# Shaping a minibinder for a Fodinibius core-binding domain

The target is a core-binding (CB) domain-containing protein from Fodinibius, or possibly one domain of it.

Target sequence: MAQSPLLSKMRTEIRRQQYSYFTERAYIKWVVQFVKYHNMQHPSELDEEDVLRFLIYLEENKEYSLPIQKQALCALLFLYDRILNKPLKTLSRPQVFES

Starting binder: MSEEEERRRRYLERFKRIMLKALRVLSSYYGFDLEAALEFYLGFRKLVRKGLEFDDPEFQRELRRIARRAFGSRGDELQRIMREVYRQ

Predicted starting complex, target first:
């Protein structure tokens, strides 16, 4: 996982955006933890609910503060928007819930 | 883990499932708002930890307040959906 094409692409894009070394390290760490939480499932197969479940997990099991949880959220928003081209949005497409 | 802690944990897990089902329904109409959902969850968790029953009027008043803070006017719909899911 740490040497995956996904993480290589992430490092390249973070550096292209001229983010700090600390931001790069934090974002990579959060994405690795997210993937491990979902049993190594590729993030392209996951959605907003899967991200929420991870953030809830962090709050319930790691006692991370709200600023740290928001950092995790920022890392995952970056992943989906910049790397996967699958932005996590509130109004991406209207749909009727199928029961 | 104490008996009381385990009971509280089961409450949180039950209400977490109700919340996630309701958020899925709400999101089918409006799209998923992850930041609002997280804000709602944090308030909702505090509310559930008070140990009130879901149908308690105080629980419902606080639930409405938390839902509106996170989702604005759509919070009323979230509350309605949660009631529907709870009854199932």
């Amino acid at each position: 996982m740490a040497q995956s094409p996904l993480l290589s692409k992430m490092r390249t894009e973070i550096r292209r955006q001229q983010y700090s070394y600390f931001t790069e390290r934090a974002y990579i760490k959060w994405v690795v933890q997210f993937v491990k939480y979902h049993n190594m499932q590729h993030p392209s197969e996951l959605d907003e609910e899967d991200v929420l479940r991870f953030l809830i997990y962090l709050e319930e099991n790691k006692e991370y503060s709200l600023p740290i949880q928001k950092q995790a959220l920022c890392a995952l928003l970056f992943l989906y928007d910049r790397i996967l081209n699958k932005p996590l949005k509130t109004l991406s497409r209207p749909q009727v819930f199928e029961s | 883990m104490s008996e009381e802690e385990e009971r509280r944990r089961r409450y949180l897990e039950r209400f977490k499932r109700i919340m996630l089902k309701a958020l899925r329904v709400l999101s089918s109409y409006y799209g998923f708002d992850l930041e609002a959902a997280l804000e709602f969850y944090l308030g909702f968790r505090k509310l559930v930890r008070k140990g009130l029953e879901f149908d308690d009027p105080e629980f419902q008043r606080e639930l409405r307040r938390i839902a509106r803070r996170a989702f604005g006017s759509r919070g009323d719909e979230l509350q309605r959906i949660m009631r529907e899911v709870y009854r199932q």

All structures and binding effects described here come from computational prediction, and none has been measured.

## The binder's first two helices

The first mutant is L34V+Y41W. In the binder's second helix, Leu34 rests against target Val51, Leu52 and Leu73, while Tyr41 lies on target Ile56 and Glu59 and hydrogen-bonds to Glu59 and Glu60. This mutant is predicted to bind more strongly than the starting design and becomes the parent sequence. Val34 meets target Glu48, Val51 and Leu73, and Trp41 keeps the Ile56 contact and the Glu59 bond. Its broader ring may cover Ile56 better, though either substitution could be responsible.

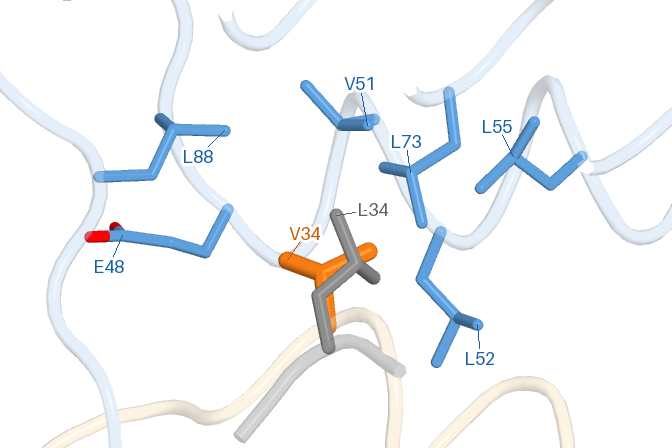
L34V near target Glu48, Val51, Leu52 and Leu73, with the old side chain gray, the new one orange and target residues blue. Each close-up shows one of several predicted models, with close polar atoms joined by dashes; the text follows the consensus of the predictions, so the two can differ.

Next comes L20F+E35V+E39N. Leu20, in the first helix, only grazes target Glu49, Leu52 and Arg53; Glu35 leans on target Leu73, and Glu39 has no steady partner. The binder is expected to grip more tightly than the parent sequence, so all three are kept. Phe20 settles across Leu20's neighbors and reaches target Ile56, Val35 touches Thr90, and Asn39 contacts Val96 and hydrogen-bonds to the Phe97 backbone. Fuller hydrophobic coverage and less negative charge near an acidic surface may both help.

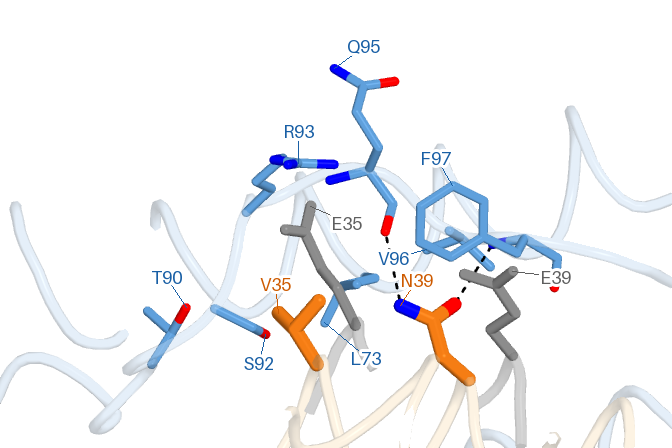
E35V and E39N near target Leu73, Thr90, Val96 and Phe97.

S27R+L38R replaces Ser27, which has no lasting contact, and Leu38, which sits against target Leu52, Leu55 and Val96. The modelled binder becomes tighter, and this is the new parent sequence. In a shifted pose, Arg27 forms salt bridges with target Asp47 and Glu48, while Arg38 lies along Leu55 and hydrogen-bonds to Gln69. Arginine plausibly suits this mixed surface because it pairs a greasy stem with a charged tip.

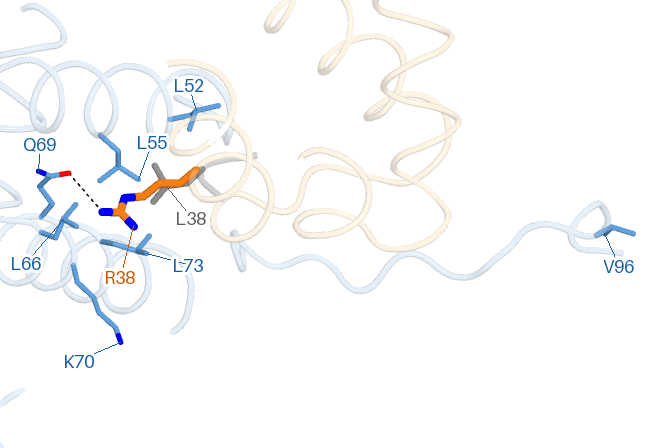
L38R near target Leu52, Leu55, Gln69 and Val96.

## Around target Leu52

In L23V+R24M+A37E, Leu23 skims target Leu52, Ala37 nestles against it, and Arg24 pairs with target Glu49 while sitting near the like-charged Arg53. The predicted interface binds far worse, and the mutant is dropped. No reliable placement emerges, but losing a salt bridge and pushing a carboxylate against leucine are both plausible costs.

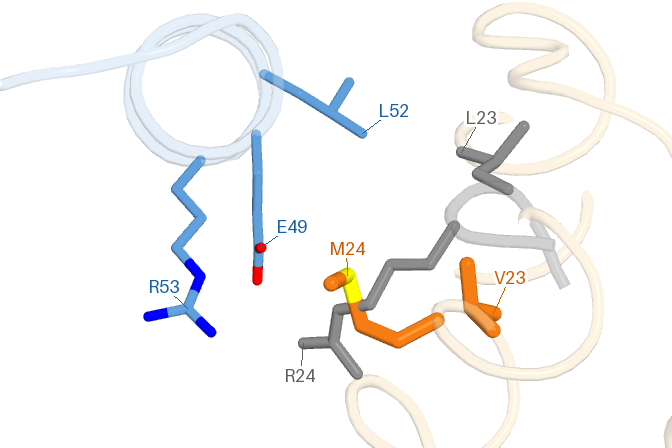
R24M and L23V near target Glu49, Leu52 and Arg53.

V34T+L42I alters Val34, now against target Glu48 and Leu88, and Leu42, against target Glu59. In predicted binding, it is a step backward from the parent sequence, which stays. Both new side chains only brush the target. Threonine's hydroxyl may suit this largely nonpolar spot poorly, and isoleucine's branching may shorten its reach.

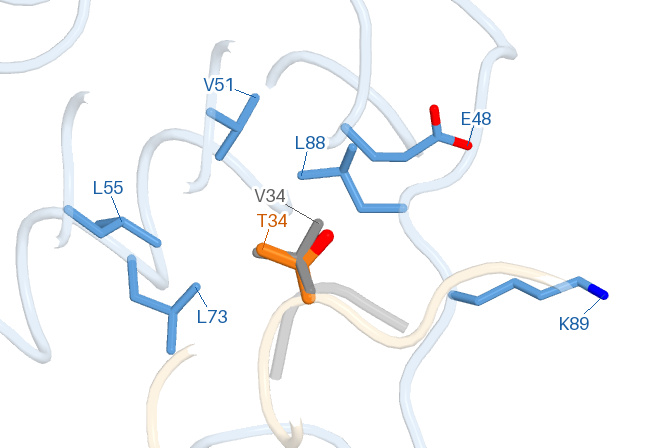
V34T near target Glu48, Val51 and Leu88.

## Arginines and their target partners

R27Q+R38A exchanges the arginine paired with target Asp47 and Glu48 and the one contacting target Leu55 and Gln69. The computed outcome is a large loss, so the arginines stay. The pose shifts, Gln27 finds no steady partner, and Ala38 scarcely reaches target Leu52 and Leu55. The missing charges and polar bonds probably matter, though each site's share is unknown.

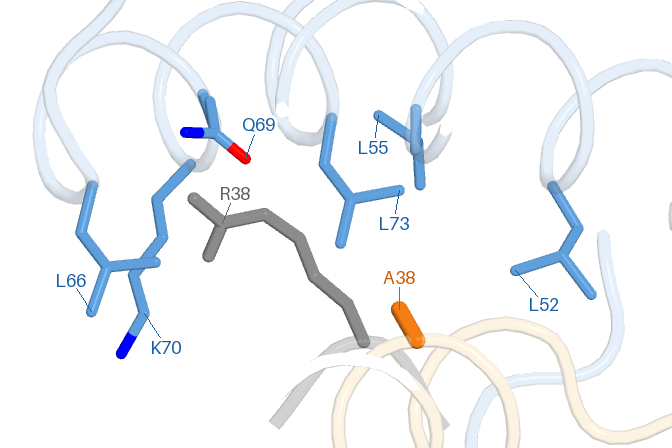
R38A near target Leu52, Leu55 and Gln69.

L23M+R74Q changes Leu23, at the fringe of target Leu52, and the binder's fourth-helix Arg74, which hydrogen-bonds to the target Ser92 backbone. This mutant is predicted to bind about as strongly as the parent sequence and is not adopted. Met23 stays at the fringe and Gln74 loses the bond, suggesting that the bond contributes little.

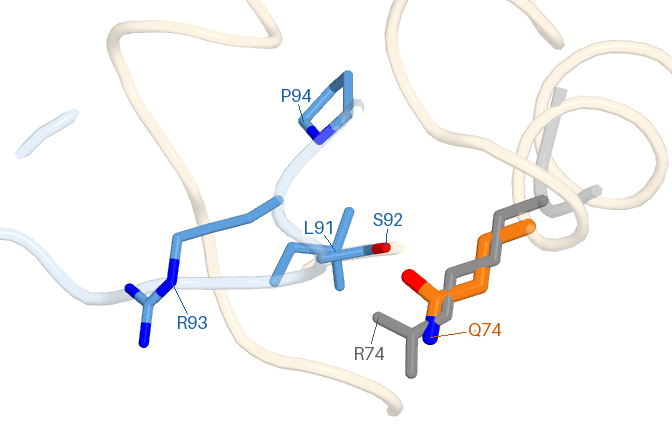
R74Q near target Ser92 and Arg93.

## The binder's loop and flanking helices

F32I+V34K+V35S covers loop residue Phe32, against target Glu48, Glu49 and Leu52; Val34, against Glu48 and Leu88; and Val35, now against Leu73 and Leu77. The binder is expected to grip far more loosely, and the mutant is discarded. It adopts a different pose in which none of the new residues holds a contact. Making both valines polar likely removes a hydrophobic anchor.

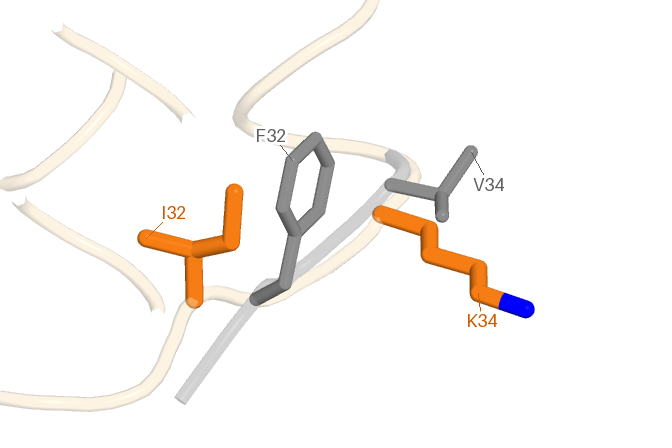
F32I and V34K with the old binder laid onto the new pose, where no target residue is close enough to draw.

F20L+A37I swaps Phe20, which spans target Glu49, Leu52, Arg53 and Ile56, and Ala37, on target Leu52. The modelled binder becomes much weaker, so the parent sequence stands. Leu20 only grazes target Leu52 and Arg53, while Ile37 still meets Leu52. Extra bulk at 37 apparently cannot replace the ring, and may itself crowd the interface.

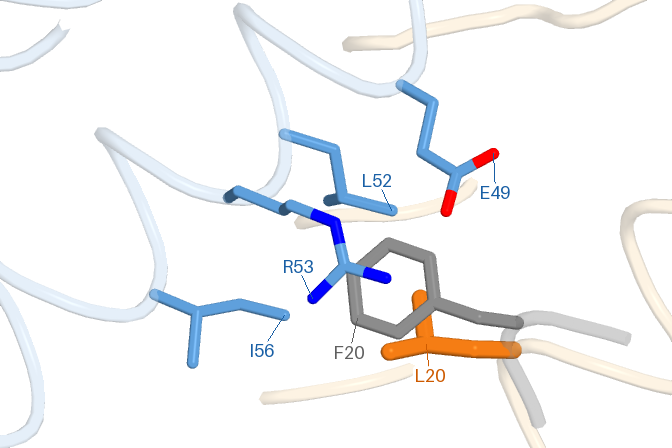
F20L near target Glu49, Leu52, Arg53 and Ile56.

F20E+A37V changes the same pair, the ring over target Leu52 and Ile56 and the methyl group beside it. The predicted interface binds far worse, and this mutant is also set aside. The binder has no dependable pose, perhaps because glutamate brings negative charge to a hydrophobic patch near target Glu49.

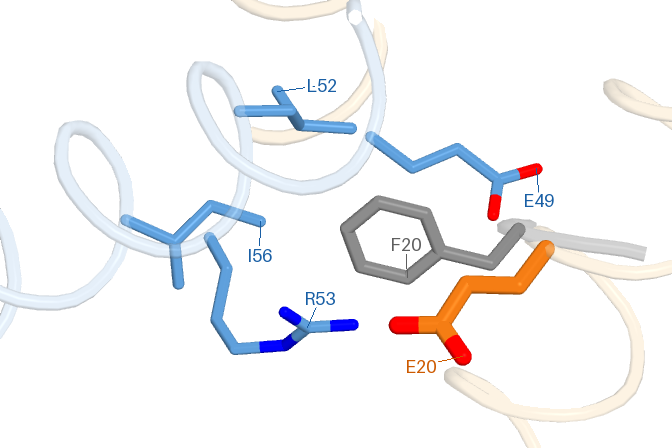
F20E near target Glu49, Leu52, Arg53 and Ile56.

F32I+R38M replaces Phe32, on target Glu48, Glu49 and Leu52, and Arg38, on target Leu55 and Gln69. Predicted binding falls below that of the parent sequence, which is retained. In a shifted pose, Ile32 touches only target Glu48, while Met38 spreads over Leu52, Leu55, Ile56, Glu59 and Phe97 without the Gln69 bond. That broad packing seems not to repay what the two substitutions give up.

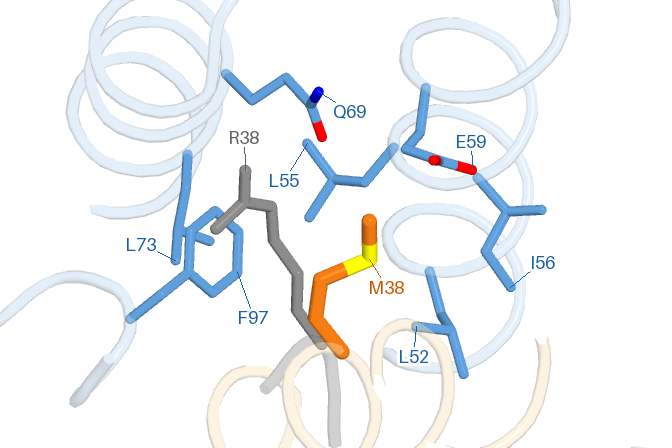
R38M near target Leu55, Ile56, Gln69 and Phe97.

L23F+Y30G involves Leu23, lightly touching target Leu52, and Tyr30, whose backbone hydrogen-bonds to target Ser92. The computed outcome is a wash, and the parent sequence is unchanged. Phe23 gains a firm contact with target Leu52 as Phe32 loses its own, which may be an even trade. Gly30 still bonds to target Ser92, since a backbone bond needs no side chain.

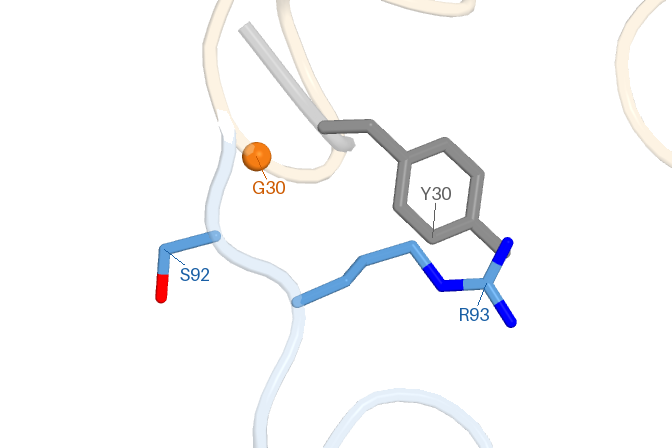
Y30G near target Ser92 and Arg93.

S28K+F32L+Q79Y combines a change to Phe32, on target Glu48, Glu49 and Leu52, with changes at two positions lacking steady contacts. This mutant is predicted to bind more strongly and becomes the parent sequence. Lys28 and Tyr79 remain unengaged, and Leu32 touches only target Glu48. The pose shifts, however, and the binder's Asp33 now hydrogen-bonds to the side chain and backbone of target Ser92. The gain may come from this reseating, as the substituted residues' own contacts do not explain it.

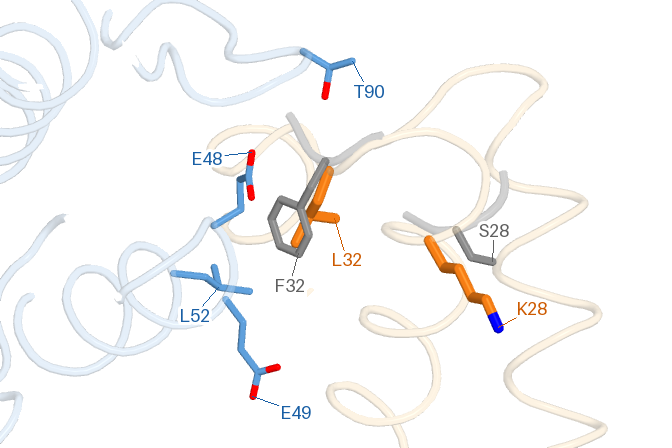
F32L and S28K near target Glu48, Glu49, Leu52 and Thr90.

## Target Ile56 and the Ser92 loop

F20G+D33E+L42Q alters Phe20, over target Leu52 and Ile56; Asp33, touching Thr90 and bonded to Ser92; and Leu42, against Glu59. The binder is expected to grip far more loosely, so none is kept. No trustworthy pose is found. Glycine presumably leaves a gap where the ring was, and the longer glutamate may overshoot target Ser92.

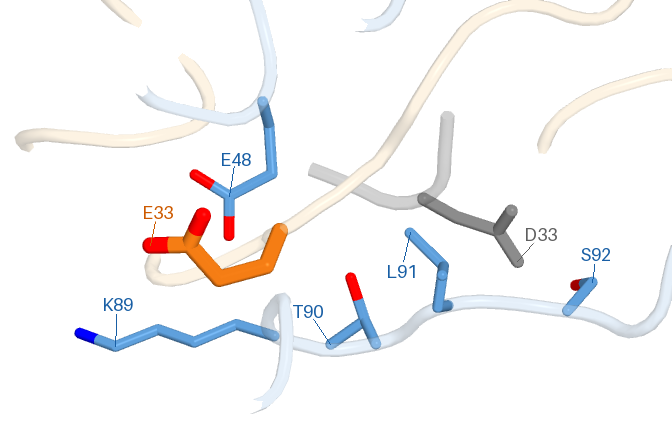
D33E near target Thr90, Leu91 and Ser92, with the mutant laid onto the earlier design's pose.

F20V+D33G+L42F revisits these positions, which face target Ile56, Ser92 and Glu59 respectively. The modelled binder becomes much weaker and is passed over. Its placement is again uncertain, but valine is probably too short to stand in for the ring, and glycine has no side chain to offer target Ser92.

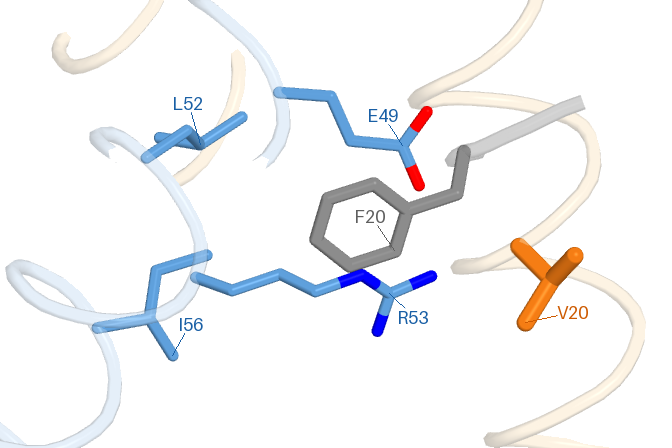
F20V near target Glu49, Leu52, Arg53 and Ile56, with the mutant laid onto the earlier design's pose.

F20M+Y30D+D33R changes Phe20 on the target's Leu52–Ile56 patch, the now unengaged Tyr30, and Asp33 at target Ser92. The predicted interface binds far worse, leaving the parent sequence in place. Met20 keeps target Glu49, Leu52 and Arg53 but misses Ile56, Asp30 touches nothing steadily, and Arg33 rests on Leu91 without the Ser92 bonds. Either lost interaction could contribute.

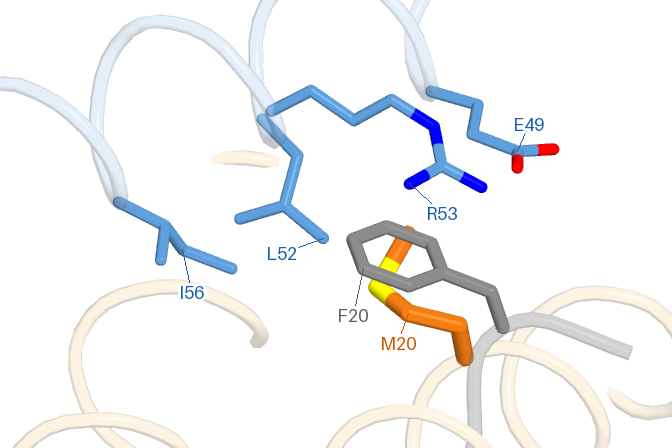
F20M near target Glu49, Leu52, Arg53 and Ile56.

## The target's acidic patches and C-terminal tail

R27F+L32K replaces Arg27, salt-bridged to target Asp47 and Glu48, and Leu32, against Glu48. In predicted binding, it is neither a gain nor a loss, and it is not carried forward. The pose shifts, Phe27 leans on target Glu48, and Lys32 takes over the Glu48 salt bridge while its backbone bonds to Thr90. Asp33 trades target Ser92 for a salt bridge with Lys89. The positive charge seems able to work from either position.

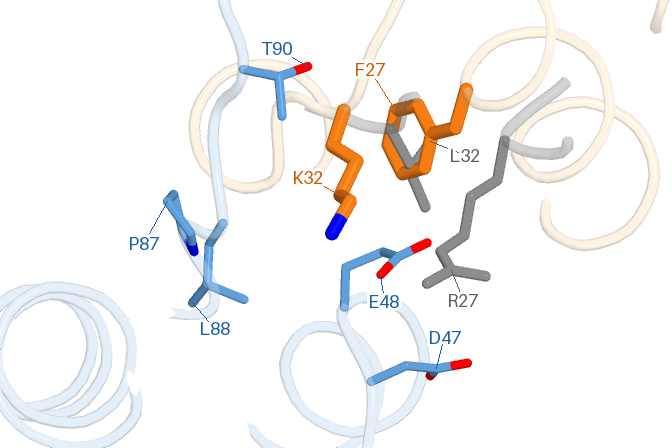
L32K and R27F near target Asp47, Glu48 and Thr90.

R38L+W41Y restores two starting residues. Arg38 currently touches target Phe97 and hydrogen-bonds to Gln69 and the Glu98 backbone, while Trp41 covers target Ile56. The computed outcome is a loss, so the parent sequence holds. Leu38 contacts target Leu52, Leu55 and Phe97, and Tyr41 keeps Ile56 and bonds to Glu60. As with methionine, nonpolar packing at 38 may be a poor substitute for arginine's hydrogen bonds, although W41Y could share the cost.

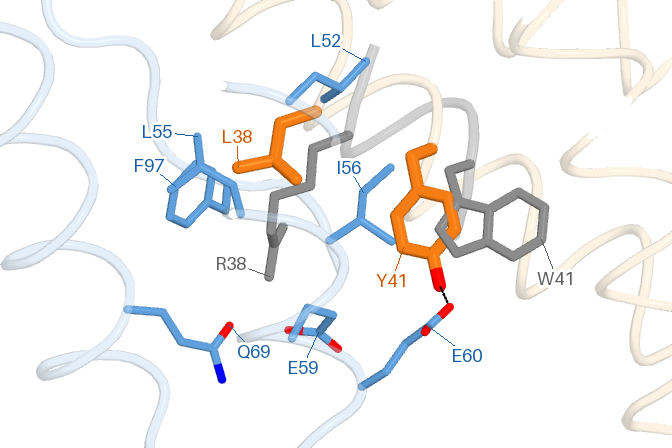
R38L and W41Y near target Leu55, Ile56, Glu60, Gln69 and Phe97.

F20L+Y30I+N39A alters Phe20, over target Leu52 and Ile56; Tyr30, without a steady partner; and Asn39, bonded to the backbone of target Val96 and Glu98. This mutant is predicted to bind more weakly and is not kept. In a shifted pose, Leu20 skims target Leu52 and Arg53, Ile30 brushes Ser92, and Ala39 loses contact. Thinner packing and a looser hold on the target's tail are the likely costs.

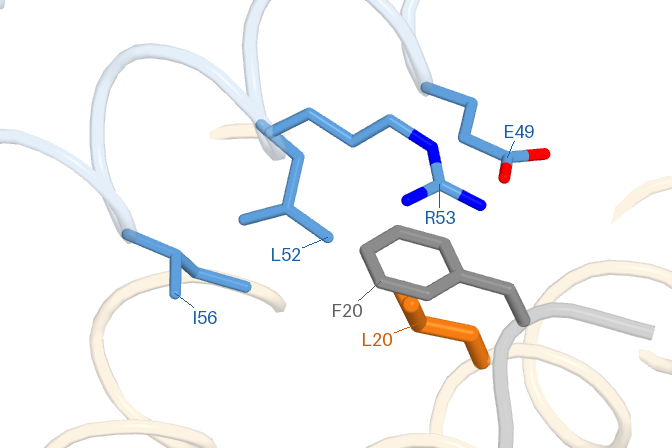
F20L near target Glu49, Leu52, Arg53 and Ile56.

## The whole interface

The best design carries L20F+S27R+S28K+F32L+L34V+E35V+L38R+E39N+Y41W+Q79Y. It has a confidently modelled interface and is predicted to bind far better than the starting binder.

Final sequence: MSEEEERRRRYLERFKRIMFKALRVLRKYYGLDVVAARNFWLGFRKLVRKGLEFDDPEFQRELRRIARRAFGSRGDELYRIMREVYRQ

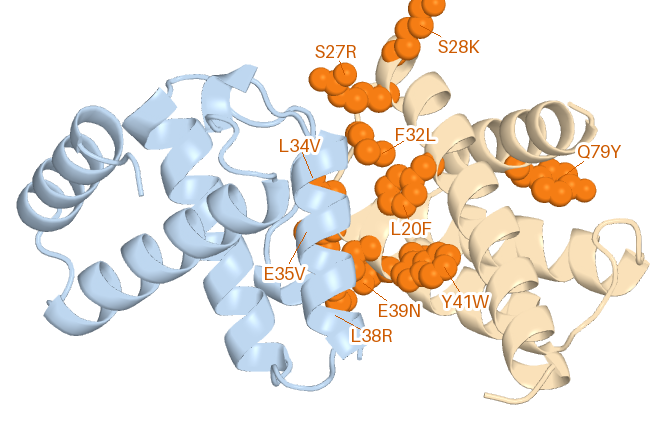
The final complex, with the target pale blue, the binder pale orange and side chains that differ from the start as orange spheres.

Substitutions were always tested in groups, so what this target wants is inferred from patterns. The predictions favor a hydrophobic center over target Leu52 and Ile56, built from the binder's Phe20, Trp41 and compact Val34 and Ala37, with Val35 against target Val96 and Phe97. Phe20 has the most consistent support, since every mutant replacing it is predicted to bind less well.

Around that center, they favor positive charge facing the target's acids: binder Arg27 (or Lys32) at Asp47 and Glu48, Arg24 at Glu49, and Lys16 and Arg45 by Glu59 and Glu60, though those last two were never varied. Hydrogen bonds complete the interface, from binder Asp33 to target Ser92, Arg38 to target Gln69, and both Arg38 and Asn39 to the backbone of the target's tail.

The predictions argue against a smaller or charged residue at binder position 20, bulk or charge at 37, polar residues at 34, and a purely nonpolar side chain at 38. Positions 23, 30 and 74 appear more forgiving.